# Substitutions in a minibinder against a bacterial Impact N-terminal domain-containing protein

The target was a bacterial Impact N-terminal domain-containing protein, possibly just one domain of it.

Target sequence: MTSPVIKPQISLGFDDIITPKSENILASEVLVDRGSKYGYGFTQVQGKEDIKTFMKHIRSTKPFDTADHCSYAFRIRSPEGVLVEGKGDDGETGAGQCILRELKRENIEQAILVVSRHFGGVYLQTDRYKNVVDVARMGIEMM

Starting binder sequence: QIVLSNGNFELRVPATDPELASASSLKFIIEIAEAMEEIEKELFKKAEYKRMKRILRRKRRRRRRGGGEEEEEEEEEEQ

Predicted starting complex, target first:
Amino acid sequence: MTSPVIKPQISLGFDDIITPKSENILASEVLVDRGSKYGYGFTQVQGKEDIKTFMKHIRSTKPFDTADHCSYAFRIRSPEGVLVEGKGDDGETGAGQCILRELKRENIEQAILVVSRHFGGVYLQTDRYKNVVDVARMGIEMM
Amino acid sequence: QIVLSNGNFELRVPATDPELASASSLKFIIEIAEAMEEIEKELFKKAEYKRMKRILRRKRRRRRRGGGEEEEEEEEEEQ
């Protein structure tokens, strides 16, 4: 009596969508560079009300309420499967794109991520984009 | 793909075939766009408030230091 030989079947089709496990996570002063202070904030979002509510929360919560820039990006998939991506710079030109790019790289959906900056009196030139990316990655690690 | 933007924000629907867009999908997209417009308006108000505070502070400093200069200089904020 011979036993059947079971051959392993390899499946490589996984598409791991990441969504924040916690809501309304805010962290301030996670990076300080030549006086500029950075924070991040994120939450789950499913639609327009969640986005509006979180951004209002950001605008009313210390120290984010006094930040010089609150740049943001989001990726939201509708129940029908349509992906909508948004970004905003809030005067930090290019920061929204940096944040969105990080969300895309990590396959994050149903999330909005904010990176705040309090200007420290020294213009950081191109280092400000590096800092935005670093802070966005800190936020993503906490998702 | 559908892109809605101005100089300060962008909303994008990548890999969307317009022929497959349903009324509910369009409603979803429009609602998100409306939320972004409201968010951008509120952020603009905050930025204008800060700009006006800086202008008034600079005018007060010039007045305190003896006030010899007229308000004829163009004052531009750096990015």

All structures and outcomes described here were computed, and none was measured in an experiment.

## 1. p.Glu10Trp

Binder Glu10, on strand 2, met target Lys87 through a backbone hydrogen bond, packing and a salt bridge. Tryptophan was expected to leave affinity unchanged, so the starting design remained the incumbent, the best design so far. Trp10 gave up the polar contacts and lay against target Lys87 and Leu100, where added nonpolar contact may have compensated.

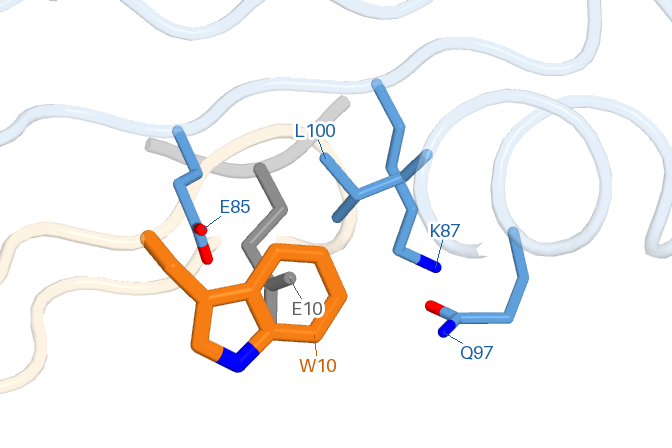
Binder p.Glu10Trp near target Lys87 and Leu100, with the old side chain overlaid in gray, the new one orange and target residues blue. Each close-up shows one of several predicted models, with close polar atoms joined by dashes; some don't hold up in repeat predictions, and the text doesn't count them.

## 2. p.Glu31Asp/p.Glu42Val

Binder Glu31, in helix 1, rested on target Lys48, and Glu42, in the following loop, on target Arg59. The pair brought a predicted loss of affinity and was dropped. Asp31 gained a salt bridge to target Lys48, and Val42 still touched Arg59. However, binder Lys27 approached the like-charged Lys48, and binder Lys46 lost its hydrogen bonds to the target backbone. Either change might have outweighed the new bridge.

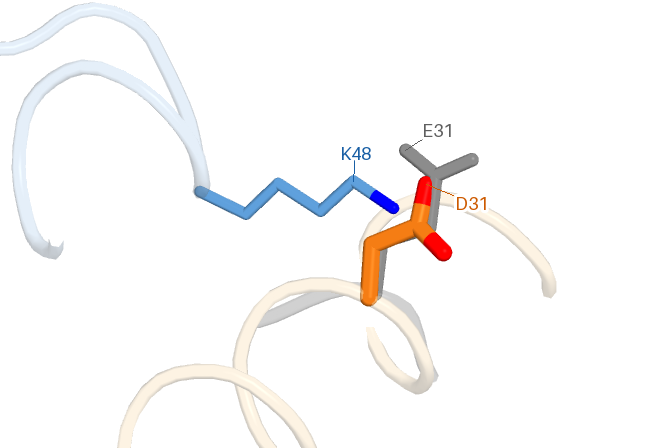
Binder p.Glu31Asp beside target Lys48.

## 3. p.Glu78Met

Near the binder's C-terminus, loop residue Glu78 leaned on target Tyr123. Predicted affinity held steady with methionine, and the incumbent stayed. Met78 lay against target His69, Glu92 and Arg128 instead, suggesting that this tail could change partners at little cost.

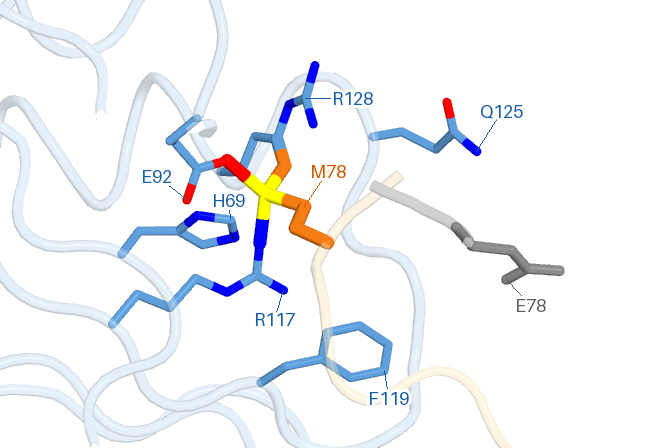
Binder p.Glu78Met among target His69, Glu92 and Arg128.

## 4. p.Met36Val

From helix 1, binder Met36 reached target Tyr72, Phe74 and Gly86. Valine made no appreciable difference to predicted affinity and was not kept. The shorter side chain retained only Phe74, so methionine's full reach appeared dispensable.

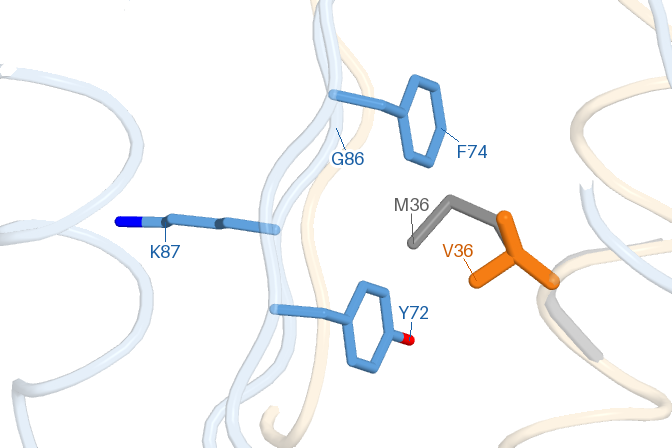
Binder p.Met36Val with target Tyr72, Phe74 and Gly86.

## 5. p.Arg54Pro

Binder Arg54, in helix 2, had no lasting contact with the target. The mutant was expected to bind about as well as the incumbent, which stayed. Pro54 found no partner either. Proline usually disrupts helices, so this stretch probably contributed little to the interface.

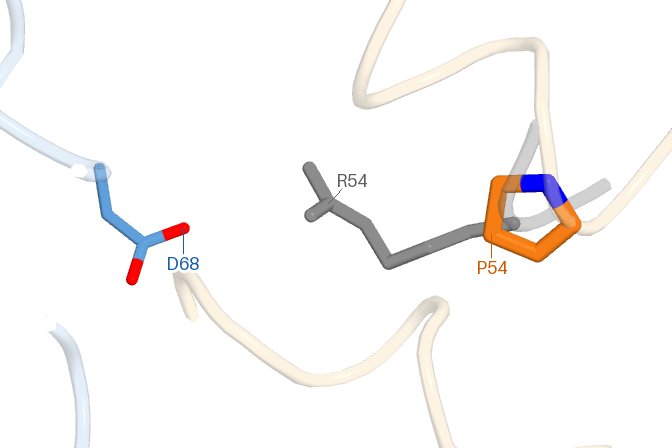
Binder p.Arg54Pro near target Asp68.

## 6. p.Phe9Pro/p.Phe28Gln

Binder Phe9, on strand 2, grazed target Tyr72, Lys87 and Gly88, while Phe28, in helix 1, sat on target Ile76, Ser78 and Val84. Together the substitutions were expected to reduce affinity and were discarded. Gln28 hydrogen-bonded to the backbone of target Gln46 but left Ile76 and Val84. Pro9 kept the same faint contacts, although proline lacks an amide hydrogen and suits strands poorly. Lost hydrophobic packing, a strained strand or both could have been responsible.

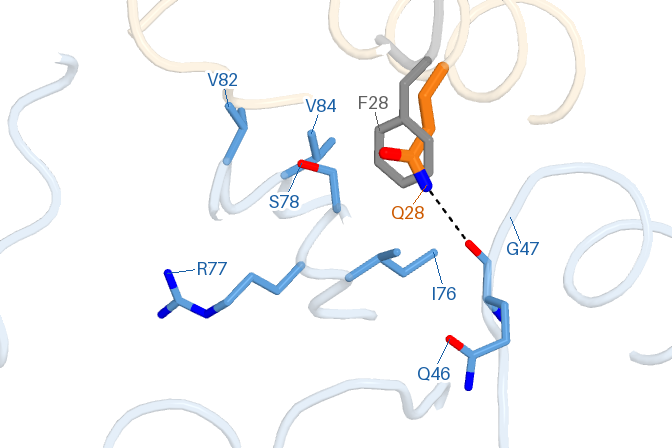
Binder p.Phe28Gln with target Gln46, Ile76, Ser78 and Val84.

## 7. p.Pro14Tyr

Binder Pro14, in the loop after strand 2, lay against target Leu83 and Glu85. Tyrosine gave a predicted gain in affinity, and this mutant became the incumbent. Tyr14 kept that packing and added a backbone hydrogen bond with Leu83 and a hydrogen bond to Glu85. Binder Ala15, Glu19 and Ile29 also settled onto target Val82. Replacing proline freed a backbone amide, which likely extended the pairing with the target strand, while the new side chain offered a ring and a hydroxyl.

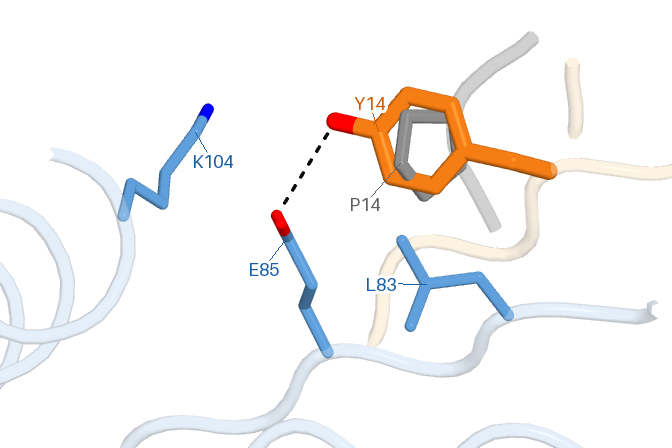
Binder p.Pro14Tyr beside target Leu83 and Glu85.

## 8. p.Ser25Leu/p.Phe28Tyr

In binder helix 1, Ser25 brushed target Glu80 and Val82, and Phe28 covered target Ile76, Arg77, Ser78 and Val84. No change in affinity was predicted, and the pair was not adopted. Leu25 packed against target Val82 as binder Ala15, Glu19 and Ile29 withdrew from it. Tyr28 hydrogen-bonded to the backbone of target Gln46 but left Val84. These exchanges may have cancelled out.

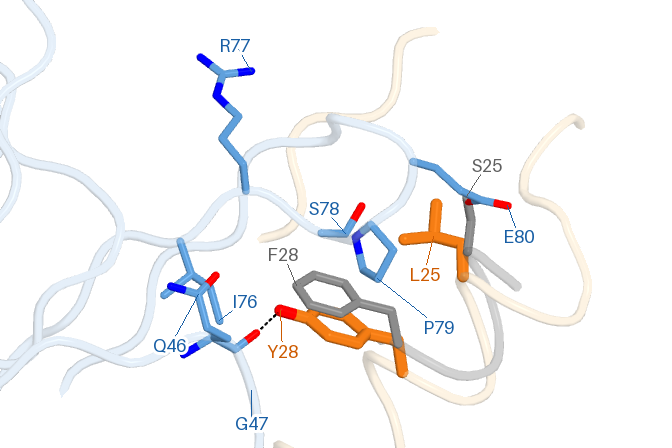
Binder p.Ser25Leu/p.Phe28Tyr near target Gln46, Ile76, Pro79 and Glu80.

## 9. p.Phe9Ile/p.Tyr14Leu

Binder Phe9 only skimmed the target, whereas Tyr14 packed against and hydrogen-bonded to target Leu83 and Glu85. A large predicted loss of affinity ruled this mutant out. Ile9 remained peripheral, and Leu14 kept the backbone bond and packing but lost the hydrogen bond to Glu85. Packing on target Val82 and Ile51 also thinned. Tyrosine's side chain may therefore have mattered, though a contribution from Ile9 could not be excluded.

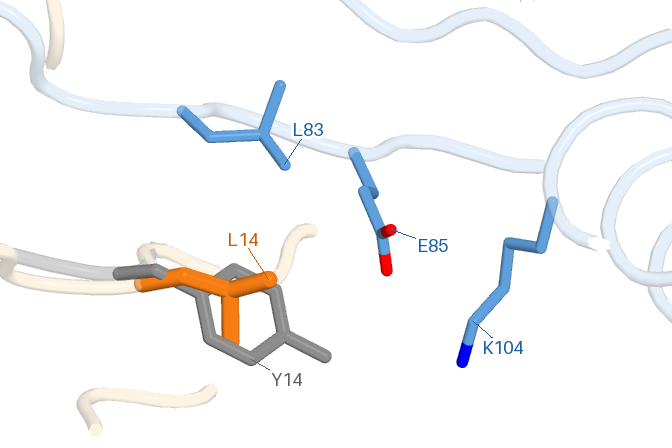
Binder p.Tyr14Leu beside target Leu83 and Glu85.

## 10. p.Glu42Lys

Binder loop residue Glu42 lay against target Arg59. Reversing its charge was expected to reduce affinity, so glutamate stayed. Lys42 held no stable contact, binder Leu43 left target Arg59 and Tyr72, and binder Ile39 left target Ile51. An acidic residue probably suited the positive Arg59 better, consistent with the earlier mutant containing Val42.

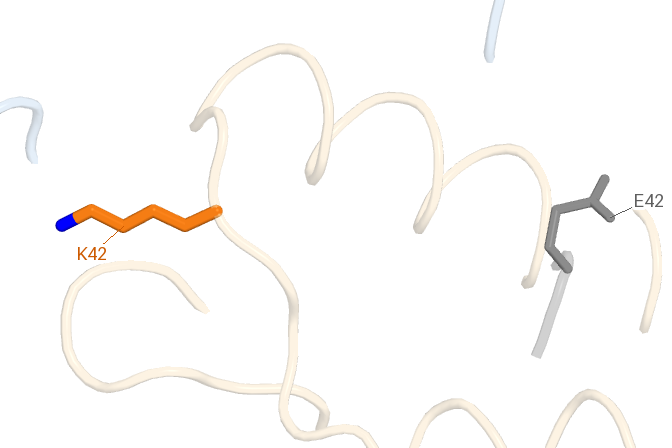
Binder p.Glu42Lys, with no target residue near enough to be shown.

## 11. p.Glu31Met/p.Glu40Arg

Along binder helix 1, Glu31 touched target Lys48, and Glu40 hydrogen-bonded to target Tyr72. The result was a predicted loss of affinity, and neither substitution was retained. Met31 lay on target Gly47 and Lys48, but Arg40 disengaged, and binder Glu38 lost its salt bridge to target Lys52. Making the helix more positive plausibly hurt beside these lysines, although the substitutions' effects could not be separated.

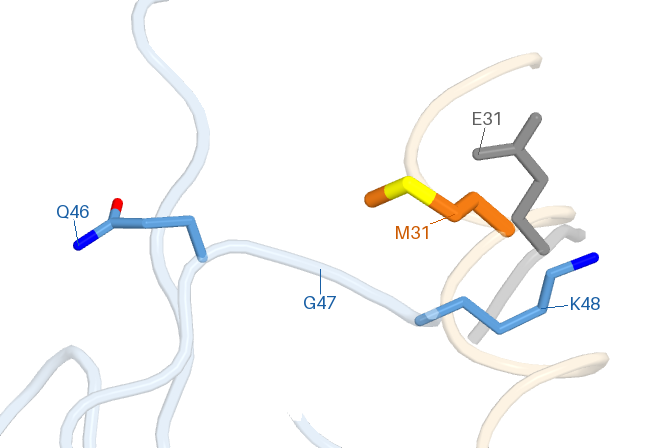
Binder p.Glu31Met with target Gln46, Gly47 and Lys48.

## 12. p.Glu10Ser/p.Tyr14Ser

Binder Glu10 engaged target Lys87, and binder Tyr14 engaged target Leu83 and Glu85. With serine at both sites, a loss of affinity was predicted, and the incumbent stood. The backbone hydrogen bonds survived, but the packing, the Lys87 salt bridge and the bond to Glu85 disappeared. Backbone pairing apparently could not make up for the missing side-chain contacts.

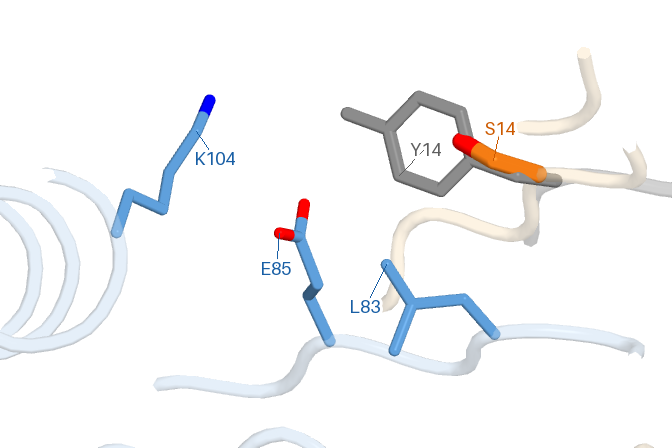
Binder p.Tyr14Ser beside target Leu83 and Glu85.

## 13. p.Glu40Asn/p.Leu43His

Binder Glu40 hydrogen-bonded to target Tyr72, and loop residue Leu43 touched target Arg59, Tyr72 and Asp90. Predicted affinity was about the same, so the pair was set aside. Asn40 preserved the hydrogen bond, suggesting that it needed no charge. His43 had no steady partner, but new contacts from binder Ile39 to target Lys52 and Arg59 may have compensated.

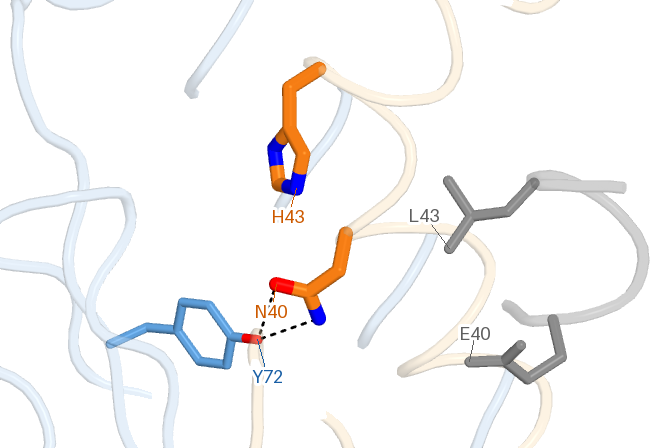
Binder p.Glu40Asn/p.Leu43His near target Tyr72.

## 14. p.Ser25Leu/p.Leu43His

Binder Ser25 scarcely reached target Glu80 and Val82, while Leu43 rested on target Arg59, Tyr72 and Asp90. This combination was expected to enhance affinity, and both substitutions joined Tyr14 in the incumbent. Leu25 packed against target Val82, binder Ser22 hydrogen-bonded to target Glu80, and binder Phe28 reached target Pro79. His43 again lacked a partner, and binder Glu10 lost its salt bridge. Better seating of the start of helix 1 was a plausible cause. Yet each substitution had appeared in a neutral pair, so neither earned sole credit.

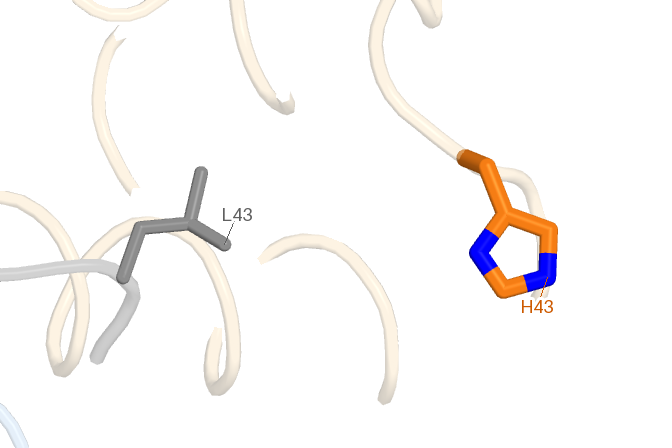
Binder p.Leu43His, with no target residue within drawing distance.

## 15. p.Glu10Tyr

Binder Glu10 still packed against target Lys87 and paired with its backbone. Tyrosine was expected to reduce affinity sharply and was rejected. Tyr10 kept those contacts, but binder Asn8 lost its backbone bond to target Asp89, binder Ile39 left target Tyr72, and binder Arg12 neared the like-charged target Lys104. The strand pairing may have frayed. Bulk alone was a poor explanation, since tryptophan had been tolerated in the starting design, and the local contacts did not explain so large an effect.

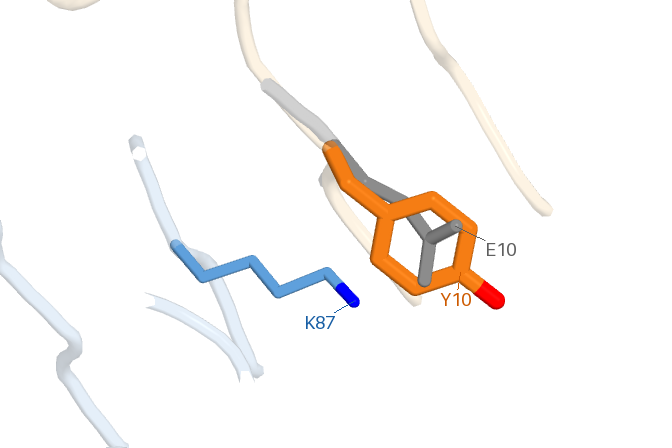
Binder p.Glu10Tyr beside target Lys87.

## 16. p.Ser24Ala/p.Glu34Gly

In binder helix 1, Ser24 hydrogen-bonded to target Glu80, while Glu34 had no persistent target contact. The mutant showed a predicted loss of affinity and was not kept. Ala24 lacked the hydroxyl for that bond, and Gly34 stayed clear of the target. The missing bond, glycine's tendency to destabilize helices, or both may have been the cause.

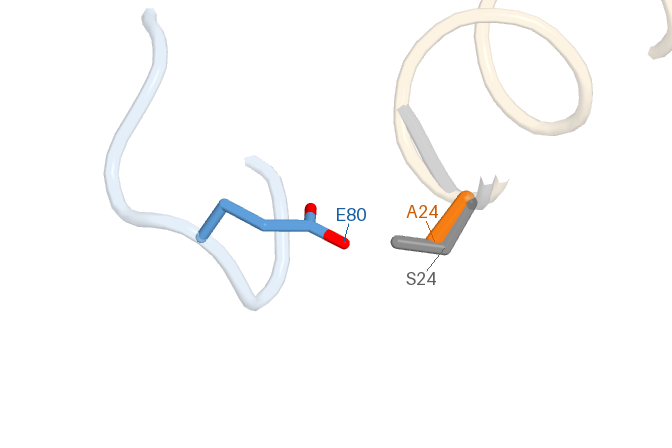
Binder p.Ser24Ala beside target Glu80.

## The resulting design

The best design carried p.Pro14Tyr/p.Ser25Leu/p.Leu43His. It showed a large predicted gain in affinity over the start, and its interface was modelled with confidence.

Final binder sequence: QIVLSNGNFELRVYATDPELASASLLKFIIEIAEAMEEIEKEHFKKAEYKRMKRILRRKRRRRRRGGGEEEEEEEEEEQ

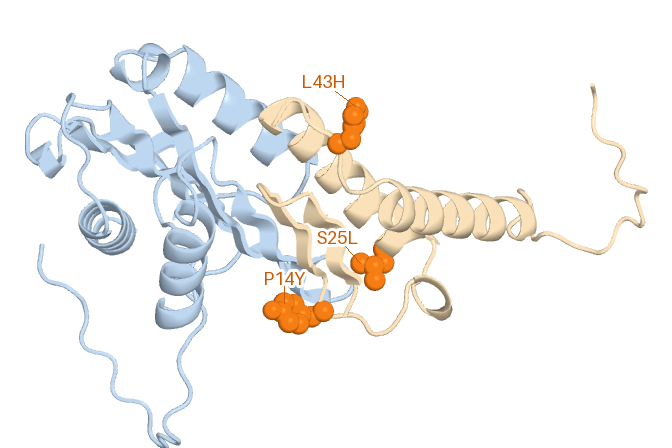
The whole final complex, with the target pale blue, the binder pale orange and the substituted side chains as orange spheres.

## What this target wants from a binder

The predictions favored a binder strand whose positions 8, 10, 12 and 14 paired with the backbone of target Asp89, Lys87, Glu85 and Leu83, respectively. Tyrosine was preferred at binder position 14, where it combined backbone pairing, packing and a hydrogen bond to Glu85. Glutamate was the safest choice at 10.

They also favored hydrophobic cover, with binder Leu11, Val13, Leu25, Phe28, Ile32, Met36 and Ile39 spread over target Ile51, Met55, Tyr72, Phe74, Ile76, Val82 and Val84. An aromatic ring suited binder position 28, while 36 tolerated valine. Around this patch, the preferred design placed serines at 22 and 24 for target Glu80, an acid at 38 for target Lys52, and a hydrogen-bond partner at 40 for target Tyr72.

On the binder, the predictions disfavored lysine at 42 and tyrosine at 10. Less certainly, because the evidence came from paired substitutions, they argued against proline in the strand, glycine in helix 1, a more positive helix 1, and giving up Tyr14, the hydroxyl at 24 or the ring at 28.